Mutating a nanobody against a cytosolic protein from Bacillaceae

The starting design is a nanobody (VHH) of 121 residues that has no reliably predicted placement on its target, a cytosolic protein from Bacillaceae.

Starting design: DVQLVESGGGLVQPGGSLRLSCAASGFTVNDSHMGWFRQAPGKEREFIGTILRGKSRIWYAVSEKGRFTISRDNSKNTLYLQMNSLRPEDTAVYYCARRARISSGKYRAYWGQGTLVTVSS

Target, possibly one domain of the full protein: MSEPYNELKQVDMSIQSAQRIIGHATMSMDPGQLHAAKEALDTAKQQYEEALKTPTGMDGMFLEHAKETLQQCEQQINEALKP

In silico complex, binder last:
Amino acid sequence: MSEPYNELKQVDMSIQSAQRIIGHATMSMDPGQLHAAKEALDTAKQQYEEALKTPTGMDGMFLEHAKETLQQCEQQINEALKP
Amino acid sequence: DVQLVESGGGLVQPGGSLRLSCAASGFTVNDSHMGWFRQAPGKEREFIGTILRGKSRIWYAVSEKGRFTISRDNSKNTLYLQMNSLRPEDTAVYYCARRARISSGKYRAYWGQGTLVTVSS
Repeated sequence: MSEPYNELKQVDMSIQSAQRIIGHATMSMDPGQLHAAKEALDTAKQQYEEALKTPTGMDGMFLEHAKETLQQCEQQINEALKP
Repeated sequence: DVQLVESGGGLVQPGGSLRLSCAASGFTVNDSHMGWFRQAPGKEREFIGTILRGKSRIWYAVSEKGRFTISRDNSKNTLYLQMNSLRPEDTAVYYCARRARISSGKYRAYWGQGTLVTVSS
């Protein structure tokens, strides 16, 4: 198993974690949960950026989906914070 | 008074489908952030998806994408959760939730009493 496969799994896991934390935080609006949500999103973005450095043939569709999901996560946080 | 009443739960076989309803009163569903959550026995309440006020876009947890669909019927002031390809792991009490602004910078989540979905062969 190569390093690129392991990185894609880490991106997927980080995005799933961020989505769950963001979903709870944007409903509760608890300051601690919102902080954790932003940290989880930042972690997922970092993992995504690392994965971009070693693309493979099949990971192109995964990385495009991951990019869209990260954009949605950020939009969800931003929309929840509007007055 | 604000009320959220979930319905449509029941016993279903694996692979089956259910549509849950959340009838709202005391507020307009389109004017609120609304969501669906579930709680399986012995687990914390789990996010399924949310729909923002005034928007048609819905945010789903990745694990639920493709099987569950949230929709809003403003004429009936009702939020729906369509569940397809149900699995035993989907067994839970399903809750409708509303996020309401109670004052500047402060919010409160309102929860229904929930509707039980049991997926068993």

All structures and changes in binding described here are computed, not measured. Residues are numbered sequentially along each chain, without an antibody numbering scheme. Each candidate is made from the current lead, the best design so far, and compared with it.

1. Bearing R98->F in CDR3, the binder is predicted to bind the target with about the same strength. A positive side chain gives way to an aromatic ring, but neither version settles into a dependable position, so there are no contacts to compare. The starting design remains the current lead.

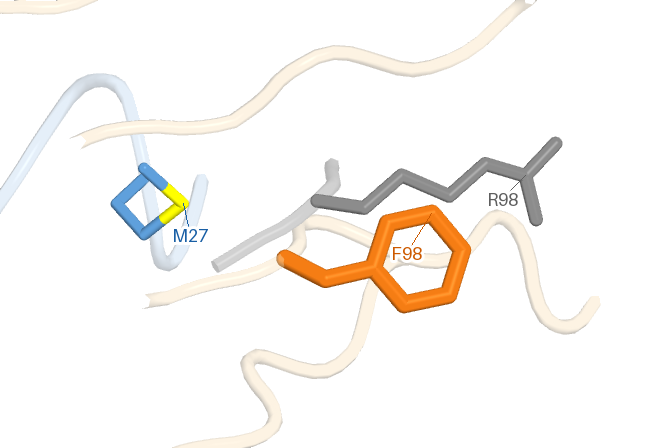
Binder mutation R98->F, with the old side chain in gray, the new one in orange and target residue M27 in blue. In every panel, a dashed line is a polar contact in that particular model; the text counts only contacts that most of the models share.

2. Given R99->W and Y107->L, both in CDR3, predicted binding drops. The loop trades a charge for a bulky ring at one position and a ring for a branched aliphatic group at the other. The placement stays uncertain, and either mutation could be responsible. Neither is kept.

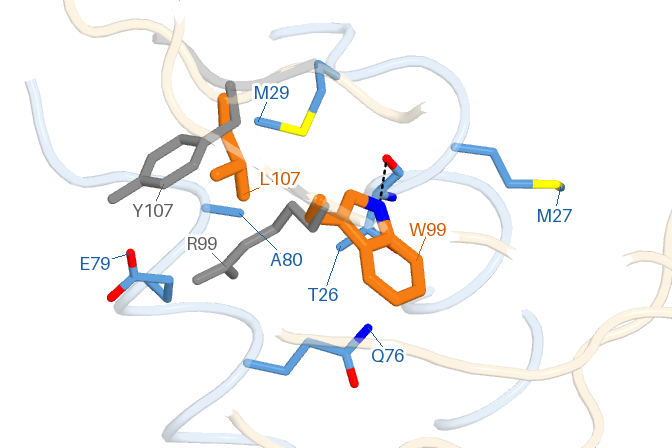
R99->W and Y107->L with target T26, M27, M29, Q76, E79 and A80, the old binder laid onto the new pose.

3. Computationally, the binder carrying L52->K in CDR2 and A97->Y in CDR3 binds less favorably than the current lead. One mutation adds a charge and the other adds considerable bulk. With no trustworthy complex, contacts cannot explain the loss, and the pair is dropped.

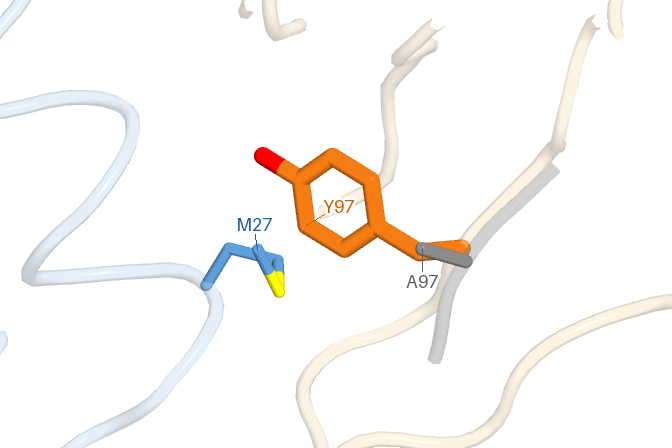
A97->Y with target M27.

4. With R99->F, the binder is expected to bind less strongly. Its position on the target is still unresolved, but this lone mutation suggests that arginine offers something phenyl cannot, perhaps charge or hydrogen bonding. R99 stays.

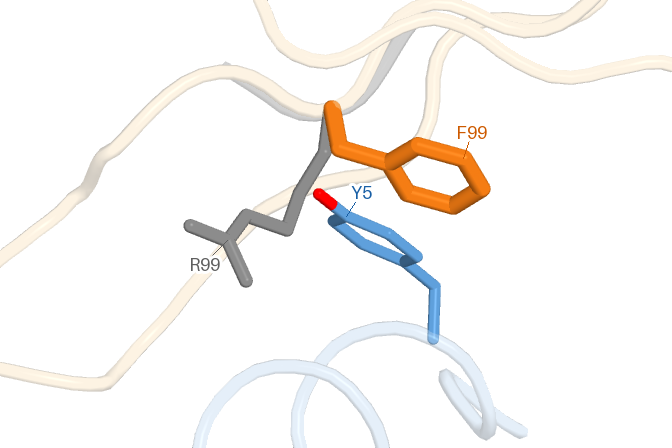
R99->F with target Y5, the old binder laid onto the new pose.

5. Given S32->V in CDR1 and R57->F in CDR2, modelled binding falls. Both mutations make the loops more hydrophobic, yet no definite interface emerges. Added nonpolar surface generally helps only where it meets a matching surface. The current lead is unchanged.

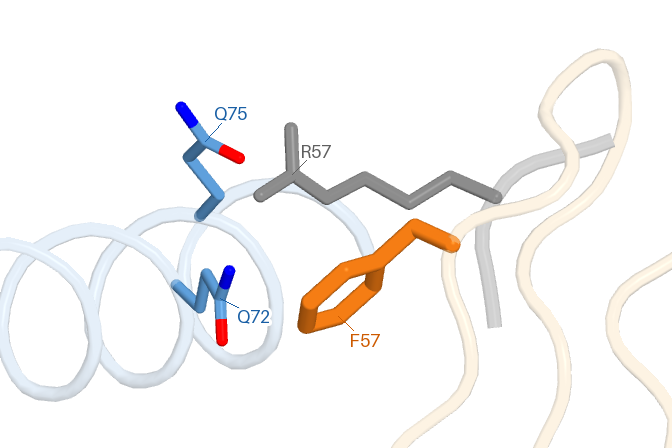
R57->F with target Q72 and Q75.

6. The binder carrying G35->R in CDR1 and R99->E compares unfavorably with the current lead in computed binding. A long, positive side chain appears where there was none, and the charge at 99 is reversed. Either could be disruptive, but the model is too uncertain to say how. Both are discarded.

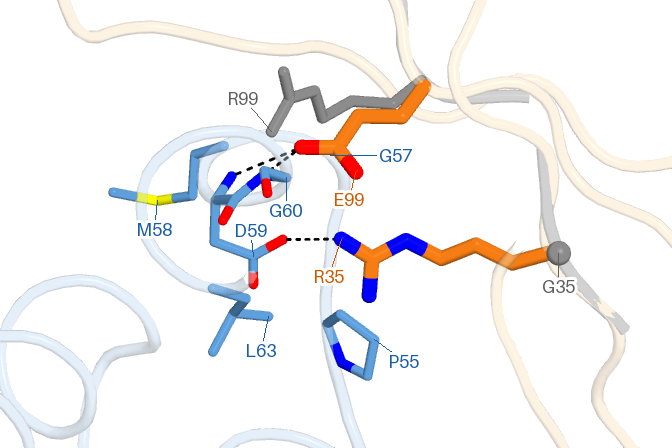
R99->E and G35->R with target P55, G57, M58, D59, G60 and L63, the old binder laid onto the new pose.

7. Bearing R98->W, the binder has roughly unchanged predicted affinity and still lacks a clear placement. Two aromatic replacements have now made little difference, which suggests that the starting design depends little on this arginine. The mutation is not adopted.

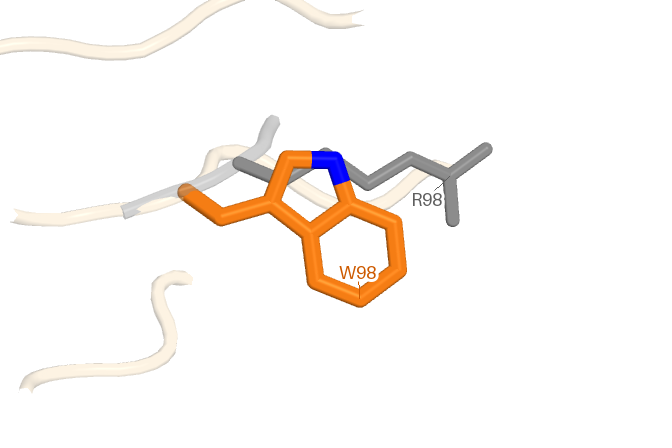
R98->W, with no target residue close enough to be drawn.

8. Given K55->Y in CDR2, predicted binding declines. A flexible, charged side chain becomes a stiffer, neutral ring. No reliable contacts are available to account for the result, and the current lead stands.

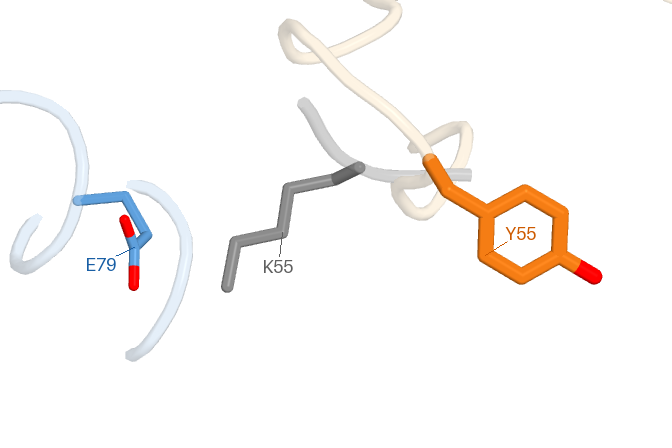
K55->Y with target E79.

9. Computationally, the binder carrying R99->I binds less well than the current lead. The complex remains ill defined, but an aliphatic group now fares poorly here, as an aromatic one does. The loss of arginine itself is the likely common cause, and R99 is retained.

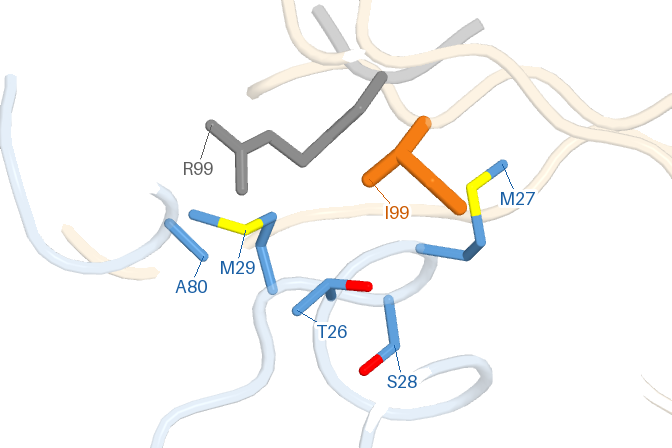
R99->I with target T26, M27, S28, M29 and A80.

10. Bearing H33->W in CDR1, the binder is predicted to bind far more strongly. With histidine it has no settled position; with tryptophan it does, and W33 rests against target M27, E79 and A80. These residues belong to two helical stretches far apart in sequence. The larger, more hydrophobic indole plausibly spans them and anchors the binder. This candidate becomes the current lead.

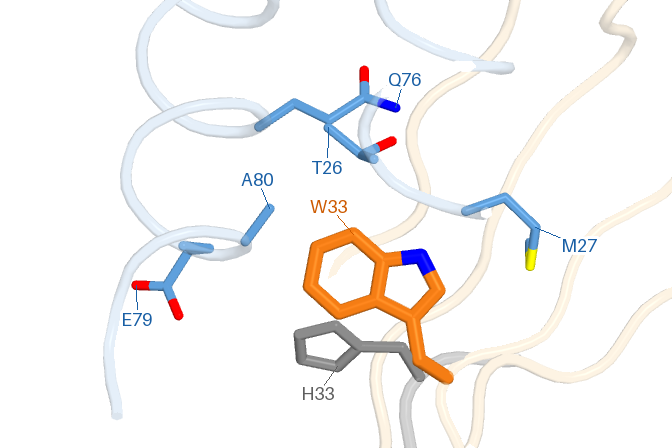
H33->W with target T26, M27, Q76, E79 and A80.

11. Given L52->N in CDR2 and I102->T in CDR3, computed binding rises. L52 lies against target E79, whereas N52 forms a hydrogen bond to it, and an amide is a natural partner for a carboxylate. Position 102 makes no lasting target contact in either form. Elsewhere, binder W33 gains packing with target T26, and binder R57 with target Q75. The contacts point toward N52, though the two mutations are not tested apart. Both are carried forward.

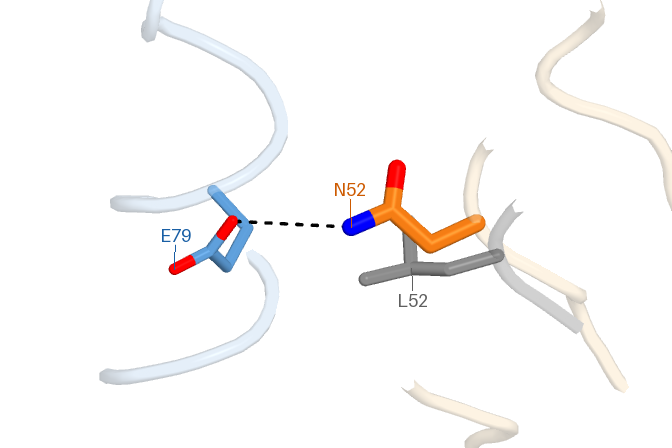
L52->N with target E79.

12. In the model, the binder carrying W33->M binds less favorably than the current lead. Tryptophan covers target T26, M27, E79 and A80, while methionine only grazes T26. Binder R57 also loses its packing with target Q75, and a new hydrogen bond from binder T50 to target Q76 apparently does not compensate. Hydrophobicity alone seems insufficient at 33, where a broad ring reaches more of the surface. W33 stays.

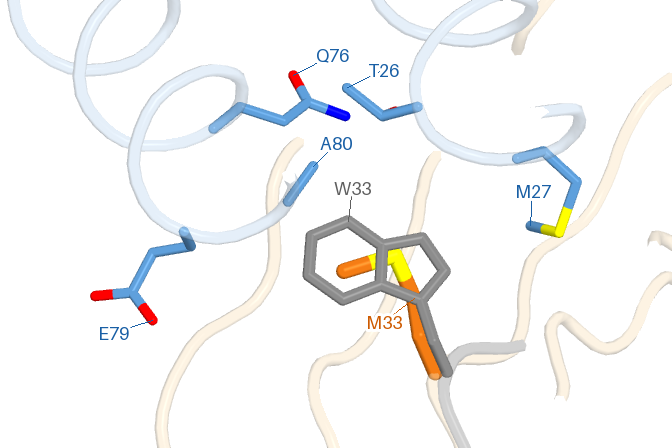
W33->M with target T26, M27, Q76, E79 and A80.

13. With N52->Q and R57->F, both in CDR2, the binder is expected to bind much less strongly. Glutamine, one methylene longer than asparagine, still touches target E79 but loses the hydrogen bond. R57 both packs against and hydrogen bonds to target Q75, whereas F57 merely brushes Q72, Q75 and Q76. Binder W59 shifts from target Q75 and E79 toward Q19, I22 and C73, and binder W33 loses target T26. This suggests a wider disturbance of the interface, which cannot be assigned to one mutation. Neither is kept.

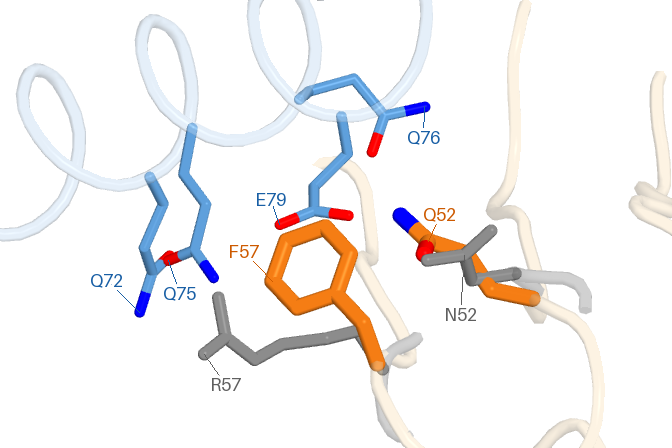
R57->F and N52->Q with target Q72, Q75, Q76 and E79.

14. Given K55->G and R57->M, both in CDR2, predicted binding increases. Methionine gives up arginine's hydrogen bond to target Q75 but lies along both Q75 and E79. Its flexible chain may suit the methylene groups of these polar residues better than a rigid phenyl ring does. Position 55 has no persistent target contact before or after, so any effect of glycine is probably indirect, perhaps through loop shape. The pair comes out ahead even though binder N52 loses its hydrogen bond to target E79, and both mutations enter the current lead.

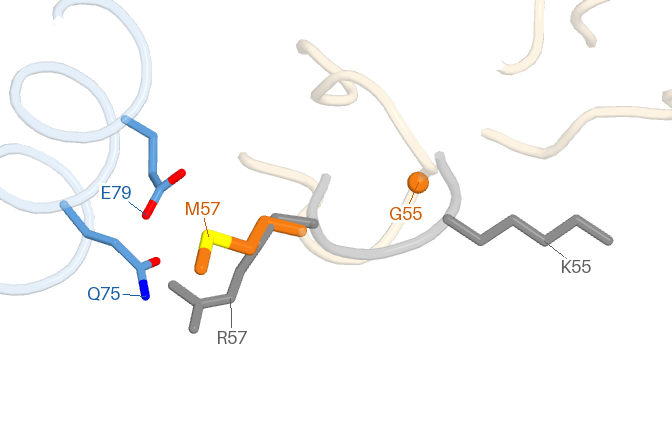
R57->M and K55->G with target Q75 and E79.

15. Computationally, the binder carrying T50->D in CDR2 and R99->L binds far less favorably than the current lead. In the lead, R99 hydrogen bonds to the backbone of target T26 and A80 and rests on M27 and M29, while T50 lightly touches target M27 and Q76. The candidate can no longer be placed with confidence. Leucine's side chain cannot donate those hydrogen bonds, and aspartate may bring an unpaired charge near target M27. Either could contribute, and both are rejected.

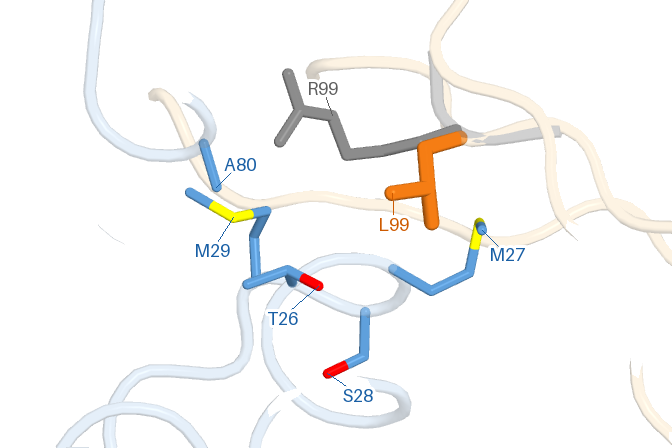
R99->L with target T26, M27, S28, M29 and A80, the variant laid onto the earlier design's pose.

16. Bearing R53->I in CDR2 and A97->F in CDR3, the binder is predicted to bind less strongly. R53 skims target K82 and P83, and I53 makes no consistent contact. F97 meets target M27, as alanine does, but binder W33 loses target T26 and M27, and binder F37 loses target G23. The larger ring may crowd these residues away, outweighing new packing of binder V62 with target Q16 and binder W111 with target M27. A role for I53 cannot be excluded. The current lead stands.

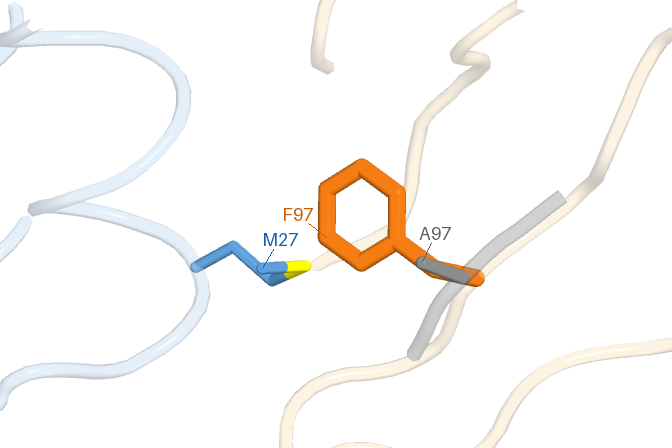
A97->F with target M27.

17. Given R98->K and R99->S in CDR3, modelled binding drops sharply. Position 98 has only glancing contact with target M27 either way. S99 touches M27 and hydrogen bonds to its backbone, but loses arginine's bonds to target T26 and A80 and its packing with M29, which binder W33 now contacts. Serine's short reach is the likelier cause, although K98 is not tested alone. Neither mutation is kept.

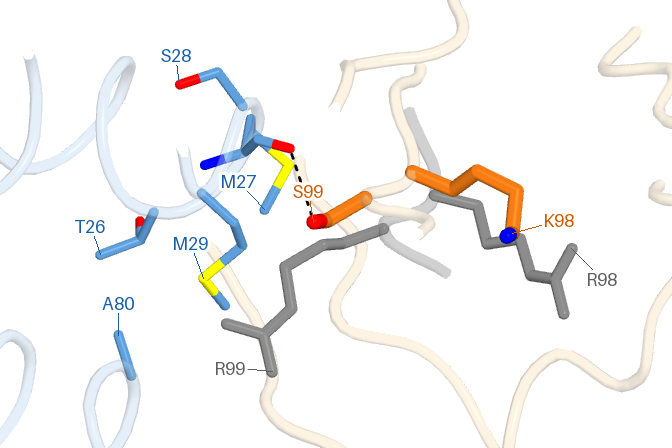
R99->S and R98->K with target T26, M27, S28, M29 and A80.

The best design overall is candidate 14, which carries H33->W, L52->N, K55->G, R57->M and I102->T. It is predicted to bind far better than the starting design, with a confidently modelled interface.

Its sequence: DVQLVESGGGLVQPGGSLRLSCAASGFTVNDSWMGWFRQAPGKEREFIGTINRGGSMIWYAVSEKGRFTISRDNSKNTLYLQMNSLRPEDTAVYYCARRARTSSGKYRAYWGQGTLVTVSS

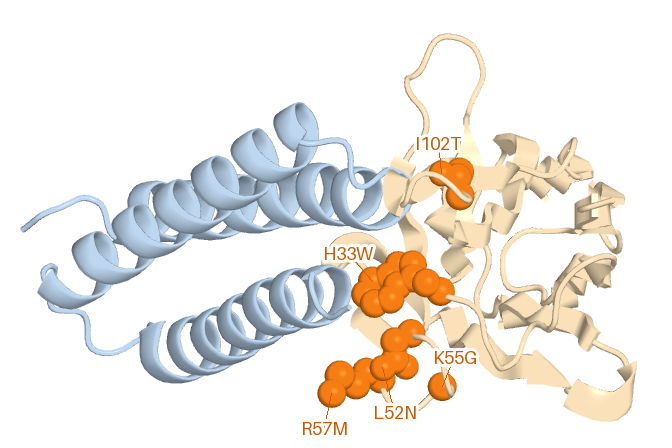
The whole final complex, with the target in pale blue, the binder in pale orange and the side chains that differ from the start as orange spheres.

On this largely helical site, the predictions favor a binder that surrounds target M27 and reaches across to E79 and A80. That calls for a broad aromatic side chain at binder position 33, where tryptophan outperforms histidine and methionine. It also calls for arginine at 99, long enough to hydrogen bond to the backbone of both target T26 and A80. Small binder residues A97 and A109 fit against target M27, and binder Y107 covers target M29.

Along target Q72 to E79, the models favor binder W59, which packs broadly and hydrogen bonds to Q75, beside a flexible methionine at 57. M57 is supported only together with G55, and N52 only together with T102. The framework contributes too: binder F37 and F47 rest on target G23, binder F37 and R45 meet target H24, and binder Y60 and V62 make backbone hydrogen bonds to target Q19.

The predictions argue most clearly against replacing R99 or shrinking W33. Tyrosine at 55 is also disfavored in the starting design. Aromatic rings at 57 or 97 and an acid at 50 deserve caution, though each appears only alongside another mutation.